# Mutations in a nanobody modelled against a marsupial pyrin domain-containing protein

Target, a pyrin domain-containing protein from Metatheria: KSKTPVAMDQHLTSSLDELVEHELRKFKRKLYHIALKKCYKPIPWGKLEPAHCDDLAQMLVKYYGEKYALEVTLKVLKAIHQQDVADMLLKKIQQGESGLGLSLSP

Starting nanobody: QVQLVETGGGLVQAGGSLRLSCATSGFTVANYISGWYRQAPGKERELVASIITEELIAYADSVKGRFTISRDNAKNTISLEMNSLKPDDTAVYYCNIVSLFNGGVRNWGQGTQVTVSS

Predicted complex (target, then binder):
């Protein structure tokens, strides 16, 4: 049975929605300071700080494209010790389904 | 077109090791999310391991610490090193890729049998 593909920003939004307020704040701070590949610029703090999860996800895709947005999101989640959220995100992308809440360790 | 061919399966005693390899052609493997799945008789196919970069890897709980997924971009291969094998690891193992470019299109290999005897 074929499924309509879920857009990358929707996958990212779902994962970021798993973070409570202080965790999302940590995500934004780490994202702002994370090392990026050449040719990419950081999202300005003035845009990051007030963003809700859906806006943040859209900015990630806009600034970095789908694959690198996913890579950066996973990297930041891991760095702020949200490995369970990162594992779920990668699993959902690999499988094309909603996550099952299973824990996958590093 | 895109092809994935799994090799390296076989019969092994419990506690033993196997290394599975997935030869890929028709695409640049580095541009995809790669994974290994397995399916035991009478069970649903389950994700074993997933890799997007060498630093961004996920494993099923049942294989953590025993299995290692890797990717060789120069050779266009995806590998699964399996150590401390258990009879419960007996299954057909499939490699898989996900194309983010085409809305998440997935491609599968034909599988390789792994049988772990007690």
């Amino acid at each position: 049975k074929s499924k309509t593909p879920v857009a990358m920003d929707q996958h990212l939004t779902s994962s970021l929605d798993e973070l409570v307020e202080h965790e999302l704040r940590k995500f934004k701070r780490k994202l702002y300071h994370i090392a990026l590949k050449k040719c990419y610029k950081p999202i300005p703090w003035g845009k990051l700080e007030p963003a809700h999860c859906d806006d943040l996800a859209q900015m990630l895709v806009k600034y970095y494209g789908e694959k690198y947005a996913l890579e950066v999101t996973l990297k930041v989640l891991k760095a702020i010790h949200q490995q369970d959220v990162a594992d779920m995100l990668l699993k959902k992308i690999q499988q094309g389904e909603s996550g099952l809440g299973l824990s996958l360790s590093p | 077109q895109v092809q994935l061919v799994e090799t390296g399966g076989g019969l092994v005693q419990a506690g033993g090791s196997l290394r599975l390899s997935c030869a890929t052609s028709g695409f640049t493997v580095a541009n995809y999310i790669s994974g290994w799945y397995r399916q035991a008789p009478g069970k649903e196919r389950e994700l074993v391991a997933s890799i997007i970069t060498e630093e961004l890897i996920a494993y099923a709980d049942s294989v953590k610490g025993r299995f290692t997924i890797s990717r060789d971009n120069a050779k266009n291969t995806i590998s699964l090193e399996m150590n401390s094998l258990k009879p419960d690891d007996t299954a057909v193992y499939y490699c898989n890729i996900v194309s983010l470019f085409n809305g998440g299109v997935r491609n599968w290999g034909q599988g390789t049998q792994v049988t772990v005897s007690s």

The site on the target is mostly helical. It takes in Met8 and His11, a stretch from Glu66 to Lys78, another from Asp87 to Gln95, and the loop residues Pro5, Val6, Ala7 and Gly96. The nanobody meets it with all three complementarity-determining regions (CDRs) and with framework residues Tyr37 and Leu47. Numbering runs sequentially along each chain, with no antibody scheme.

All structures and binding outcomes here come from computational prediction, and none has been measured. Each trial mutates the baseline, the best nanobody up to that point, and is compared with it.

## Trial 1: leucine in place of Gly103

Gly103, in CDR3, only grazes target Pro5. Leucine in its place is predicted to strengthen binding, and the mutant becomes the baseline. Leu103 packs against target Met8 and Ile93, probably covering a hydrophobic patch that glycine cannot reach. The gain comes even though binder Leu100 leaves Met8 and binder Arg106 leaves Gln95.

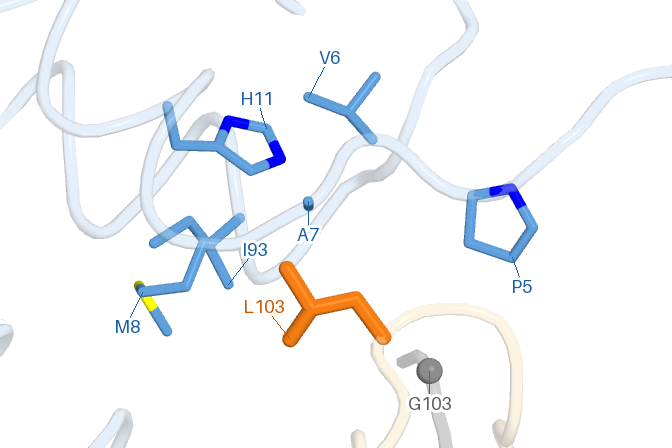
Leucine (new, orange) in place of Gly103 (old, gray), with target residues including Pro5, Met8 and Ile93 in blue. Dashes in these pictures mark polar contacts in a single prediction; the discussion ignores those that don't recur across predictions.

## Trial 2: valine in place of Ala30, aspartate in place of Asn96

Ala30 of CDR1 lightly touches target Lys67, and Asn96 of CDR3 hydrogen-bonds to target Gln94. The predicted effect of the pair is strongly negative, so the baseline stands. No reliable pose emerges, leaving no contacts to interpret. Aspartate lacks asparagine's hydrogen-bond donor and adds a charge, which could matter beside Gln94, but either mutation may be responsible.

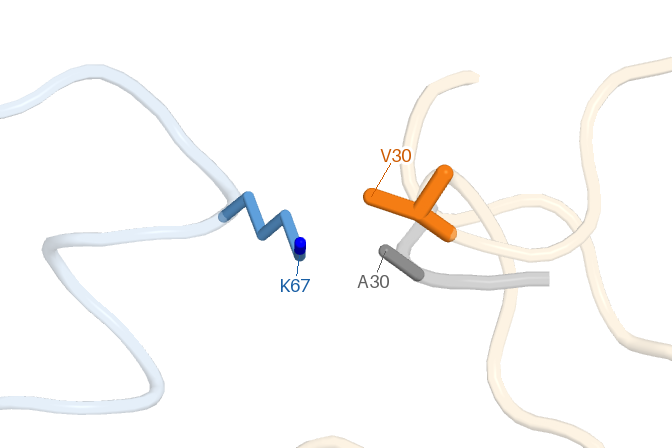
Valine in place of Ala30, with target Lys67.

## Trial 3: isoleucine in place of Ser34, glutamate in place of Gly104

Both original residues make marginal contact, Ser34 (CDR1) with target Gln94 and Gly104 (CDR3) with target Pro5. Together the mutations are predicted to weaken binding, and neither is kept. Glu104 packs on target Val6, while Ile34 finds no stable partner. The nanobody shifts, gaining contacts through CDR2 but losing framework packing on target Lys91 and Gln94, which may be the greater cost.

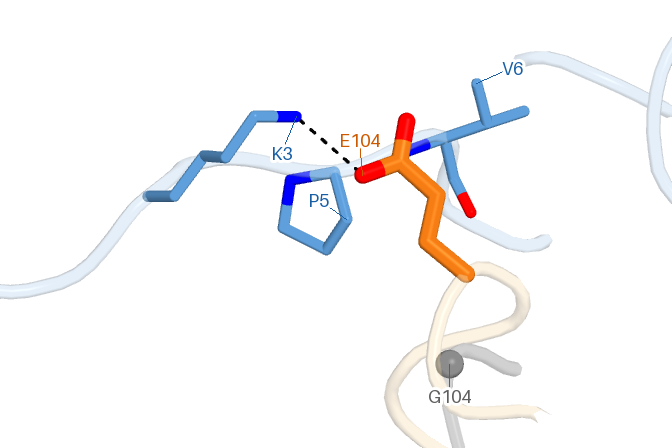
Glutamate in place of Gly104, with target Lys3, Pro5 and Val6.

## Trial 4: tryptophan in place of Tyr59, histidine in place of Asn96, glutamate in place of Val98

Tyr59 of CDR2 hydrogen-bonds through its backbone to target Lys91. In CDR3, Asn96 hydrogen-bonds to target Gln94 and Val98 packs against it. The predicted effect is negative, and the baseline is retained.

In a shifted pose, Trp59 forms a backbone-to-backbone hydrogen bond with target Ser103, His96 has no lasting contact, and Glu98 merely brushes target Ile93. Binder Tyr37 also loses Gln94. Stripping this glutamine of several partners plausibly explains the result, though no mutation is isolated.

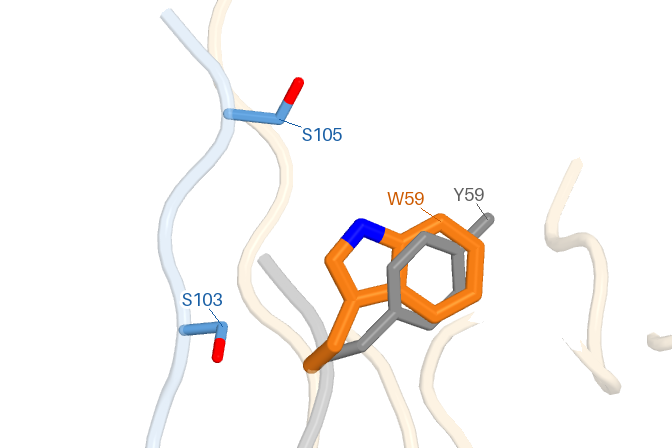
Tryptophan in place of Tyr59, with the old binder overlaid on the new pose and target Ser103 and Ser105 shown.

## Trial 5: phenylalanine in place of Leu56

Leu56, in CDR2, lies against target Glu71, Leu74 and Lys75. With phenylalanine here the predicted effect is positive, and the mutation joins the baseline. Phe56 keeps Leu74 and Lys75 but leaves Glu71, as does binder Ile52, while binder Ile33 gains target Leu90. The broad ring probably suits the nonpolar surface formed by the leucine and the lysine's carbon chain.

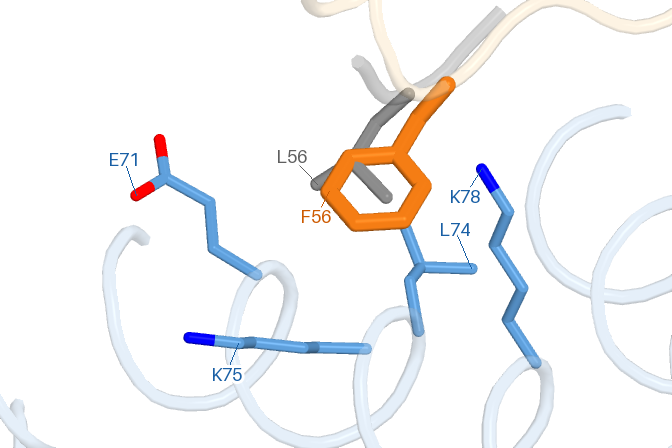
Phenylalanine in place of Leu56, with target Glu71, Leu74, Lys75 and Lys78.

## Trial 6: asparagine in place of Ser50

Ser50 of CDR2 packs on target Leu90 and Gln94 and hydrogen-bonds to the latter. Asparagine is predicted to weaken binding greatly and is discarded. Asn50 still touches Gln94 but loses the hydrogen bond and Leu90. The pose moves, framework contacts are lost, and binder Glu55 comes near the like-charged target Glu71. The position appears too tight for the larger amide.

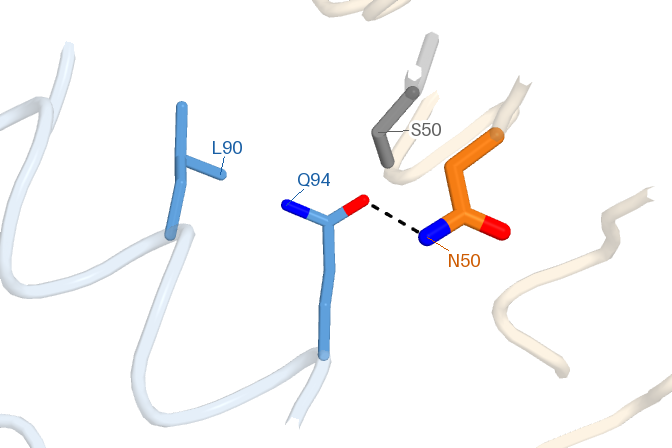
Asparagine in place of Ser50, with target Leu90 and Gln94.

## Trial 7: glycine in place of Phe101

The ring of Phe101, in CDR3, rests on target Lys67. Removing it has a large negative predicted effect, and phenylalanine stays. Gly101 only skims target Glu66, and binder Ala58 loses target Leu90. The ring probably shields the lysine's carbon chain, and glycine may also loosen the loop.

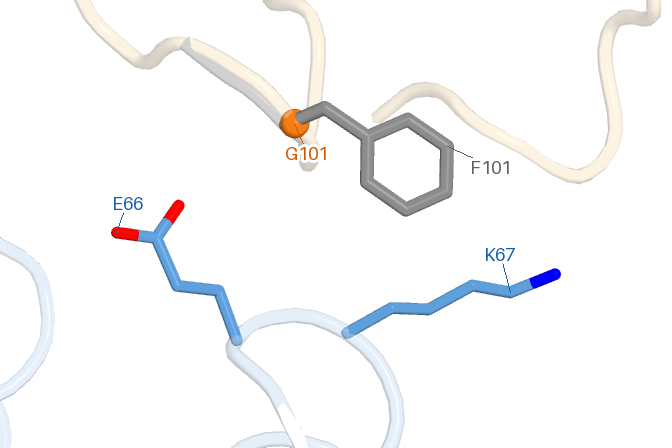
Glycine in place of Phe101, with target Glu66 and Lys67.

## Trial 8: isoleucine in place of Phe56, asparagine in place of Leu103

Phe56 covers target Leu74 and Lys75, while Leu103 covers target Met8 and Ile93. This pair is predicted to weaken binding sharply and is not adopted. Ile56 sits on target Glu71 and Leu74, and Asn103 turns to Pro5 and Val6. The pose shifts, and binder Ala58 and Tyr59 lose target Lys91. Reduced hydrophobic cover is a likely cause, although each mutation's share is unknown.

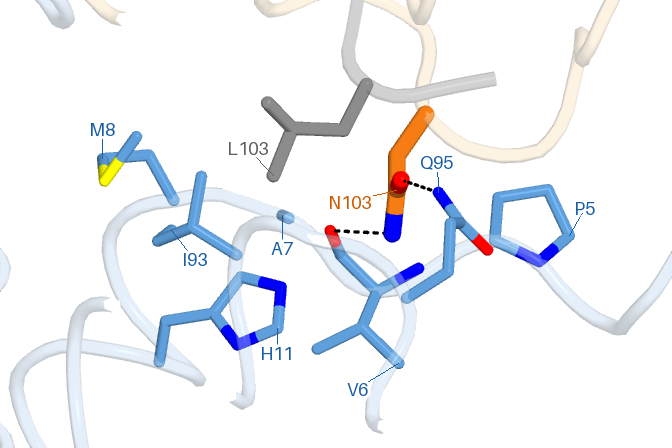
Asparagine in place of Leu103, with target residues including Pro5, Val6, Met8 and Ile93.

## Trial 9: glutamate in place of Ala30, leucine in place of Ile52, arginine in place of Gly104

Ala30 and Gly104 make slight contact with target Lys67 and Pro5, respectively, and Ile52 of CDR2 packs on target Leu70 and Leu90. The combined predicted effect is positive, and all three mutations are carried forward.

Glu30 hydrogen-bonds to Lys67 through its backbone, Leu52 keeps only Leu70, and Arg104 packs on Pro5. Binder Leu103 also reaches target Ala7. Firmer contact at the edges of the site may account for the gain, but no single mutation can be credited.

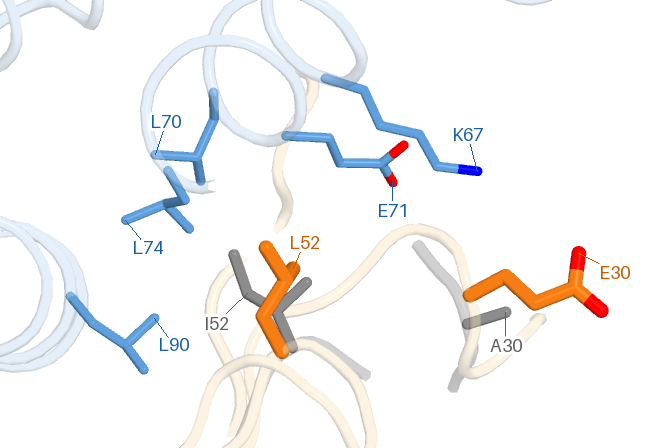
Leucine in place of Ile52 and glutamate in place of Ala30, with target Lys67, Leu70, Glu71, Leu74 and Leu90.

## Trial 10: aspartate in place of Asn31

Asn31, in CDR1, hydrogen-bonds to target Lys67. Aspartate leaves predicted binding about the same, and the baseline is unchanged. The hydrogen bond becomes a salt bridge, whose attraction may be offset by the cost of drawing charged groups out of water.

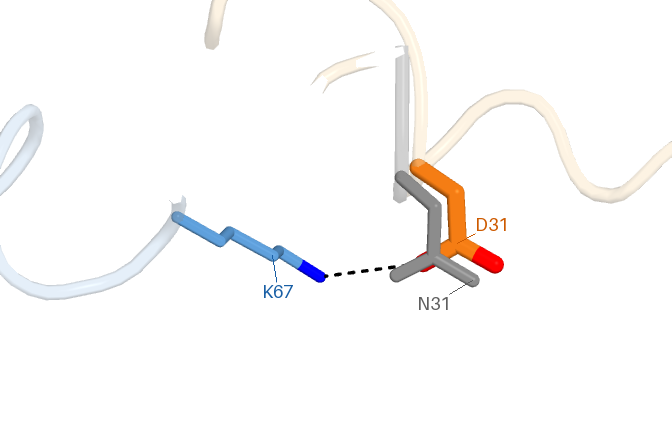
Aspartate in place of Asn31, with target Lys67.

## Trial 11: leucine in place of Ile33, valine in place of Ile57, aspartate in place of Tyr59

Ile33 of CDR1 packs on target Leu90 and Gln94. In CDR2, Ile57 grazes target Asp87 and Leu90, and the Tyr59 backbone bonds to target Lys91. The predicted effect is neutral, and the set is not kept.

Leu33 packs on target Ile93 and Gln94 and makes a backbone hydrogen bond with Gln94. Target Leu90 gains binder Leu52 but loses Ser50. Val57 and Asp59 repeat their predecessors' contacts, so the interface seems rearranged more than extended.

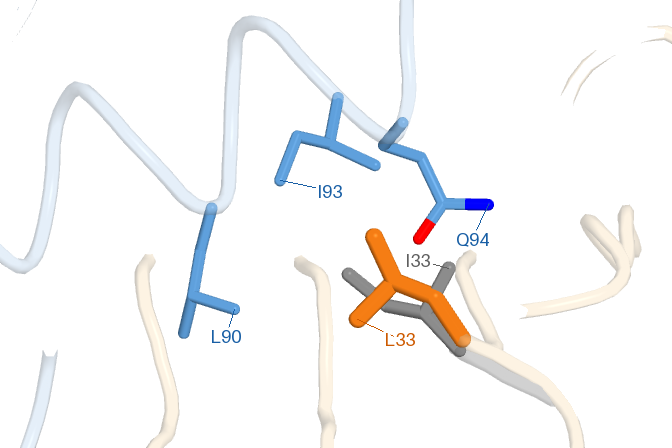
Leucine in place of Ile33, with target Leu90, Ile93 and Gln94.

## Trial 12: leucine in place of Val29, leucine in place of Ile33

Val29 of CDR1 has no consistent target contact, while Ile33 lies on target Leu90 and Gln94. The two leucines are predicted to strengthen binding and enter the baseline. Leu33 again packs on Ile93 and Gln94, and binder Leu52 takes over Leu90 from Ser50. Leu29 makes no steady contact either. It may help shape the loop, but the contacts do not explain why this trial fares better than the previous one.

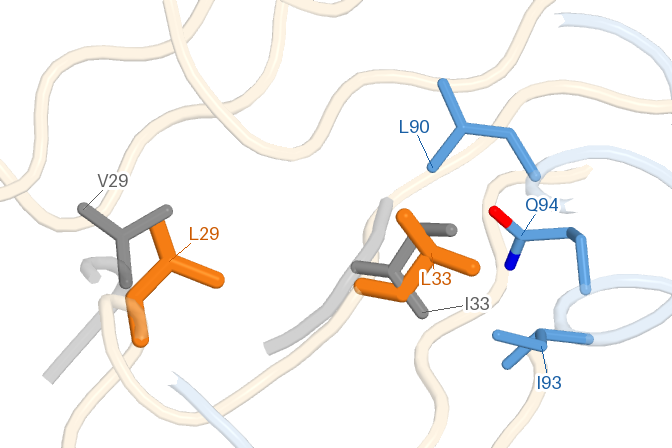
Leucines in place of Ile33 and Val29, with target Leu90, Ile93 and Gln94.

## Trial 13: leucine in place of Gly35

Gly35, at the end of CDR1, scarcely touches target Gln94. For leucine the predicted effect is strongly negative, so glycine remains. Leu35 packs on Gln94, but binder Tyr37 loses that residue and binder Leu47 loses target Lys91 and Gln95. The added bulk probably wedges the framework away, and a new salt bridge from binder Glu30 to Lys67 does not compensate.

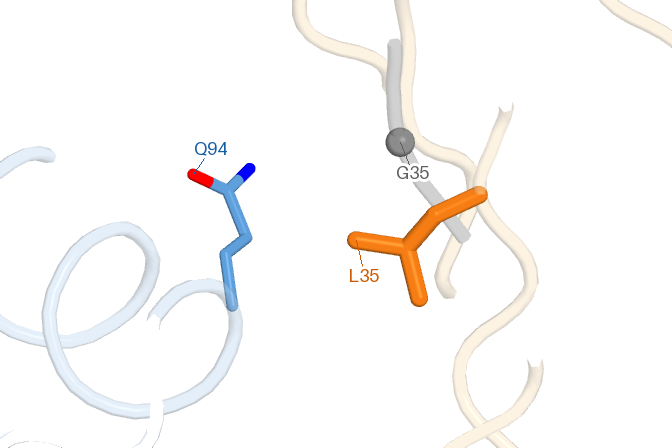
Leucine in place of Gly35, with target Gln94.

## Trial 14: tyrosine in place of Phe101

Tyrosine adds a hydroxyl to the Phe101 ring, which packs on target Lys67. Predicted binding is essentially unchanged, and the baseline holds. Tyr101 packs in the same way, and binder Glu30 gains a salt bridge to Lys67. Taken with the glycine result, this suggests that the ring is what matters.

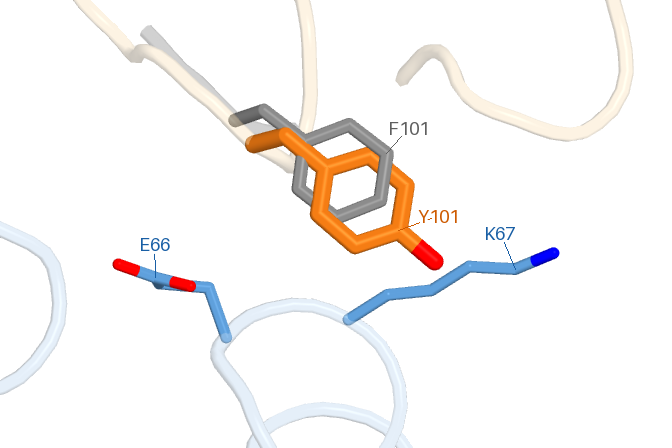
Tyrosine in place of Phe101, with target Glu66 and Lys67.

## Trial 15: phenylalanine in place of Leu33

Leu33 sits against target Ile93 and Gln94. Phenylalanine is predicted to weaken binding substantially and is dropped. Phe33 keeps both contacts and adds target Leu90, as does binder Phe56, but binder Glu30 loses its backbone hydrogen bond to Lys67. The ring may strain CDR1 in a space that accepts leucine or isoleucine.

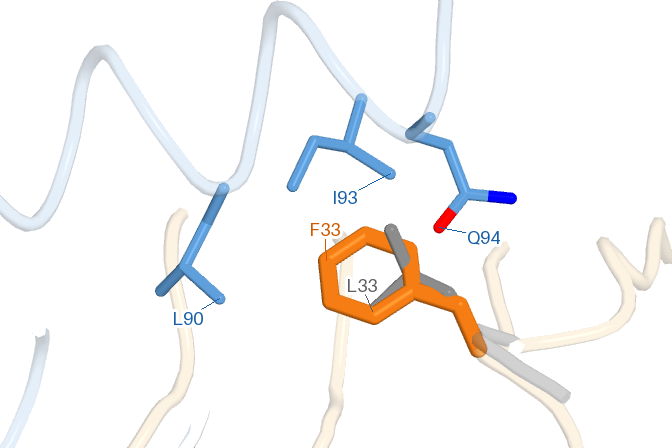
Phenylalanine in place of Leu33, with target Leu90, Ile93 and Gln94.

## Trial 16: asparagine in place of Ser34

Ser34 has only a glancing contact with target Gln94. Asparagine has no appreciable predicted effect and is not carried forward. Asn34 touches Gln94 just as lightly, although binder Leu33 gains target Leu90. This side chain seems to contribute little directly.

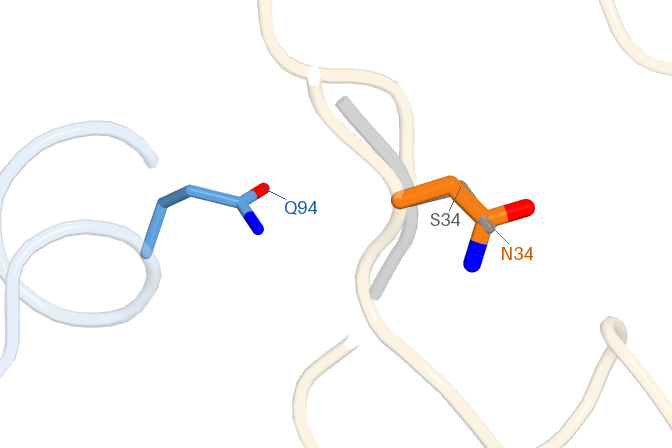
Asparagine in place of Ser34, with target Gln94.

## The final design

The best design is the baseline from trial 12: QVQLVETGGGLVQAGGSLRLSCATSGFTLENYLSGWYRQAPGKERELVASILTEEFIAYADSVKGRFTISRDNAKNTISLEMNSLKPDDTAVYYCNIVSLFNLRVRNWGQGTQVTVSS

It differs from the start by Leu29, Glu30, Leu33, Leu52, Phe56, Leu103 and Arg104. It is predicted to bind far more strongly, and its interface is modelled with confidence.

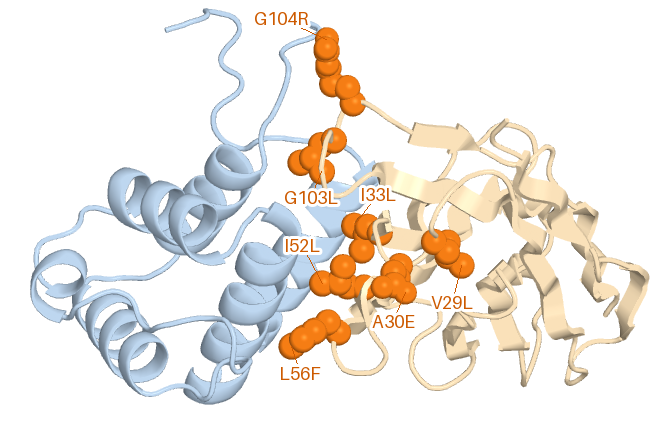
The final complex, with the target in pale blue, the binder in pale orange and the side chains that differ from the start as orange spheres.

## What the predictions favor

The interface centers on target Gln94. Binder Ser50 and Asn96 hydrogen-bond to it, Tyr37 and Arg106 bond to its backbone, and Leu33, Leu47 and Val98 pack around it. The predictions favor keeping this arrangement, with a small hydroxyl side chain at position 50, glycine at 35 and an aliphatic residue at 33. Asn96 is best left alone too, although it is only ever replaced alongside other mutations.

Farther out, nonpolar side chains are favored: leucine at binder position 103 for target Met8 and Ile93, phenylalanine at 56 for Leu74 and Lys75, an aromatic ring at 101 for Lys67, and an aliphatic residue at 52 for Leu70 and Leu90. Leu29, Glu30, Leu52 and Arg104 are supported only in combinations, as is the preference for leucine over isoleucine at 33.

The changes to avoid are extra bulk around Gln94, loss of the outer hydrophobic groups, and anything that lifts the framework off target Lys91 and Gln94. Added salt bridges to Lys67 bring no predicted gain in these trials, and a new contact is of little use if it displaces established ones.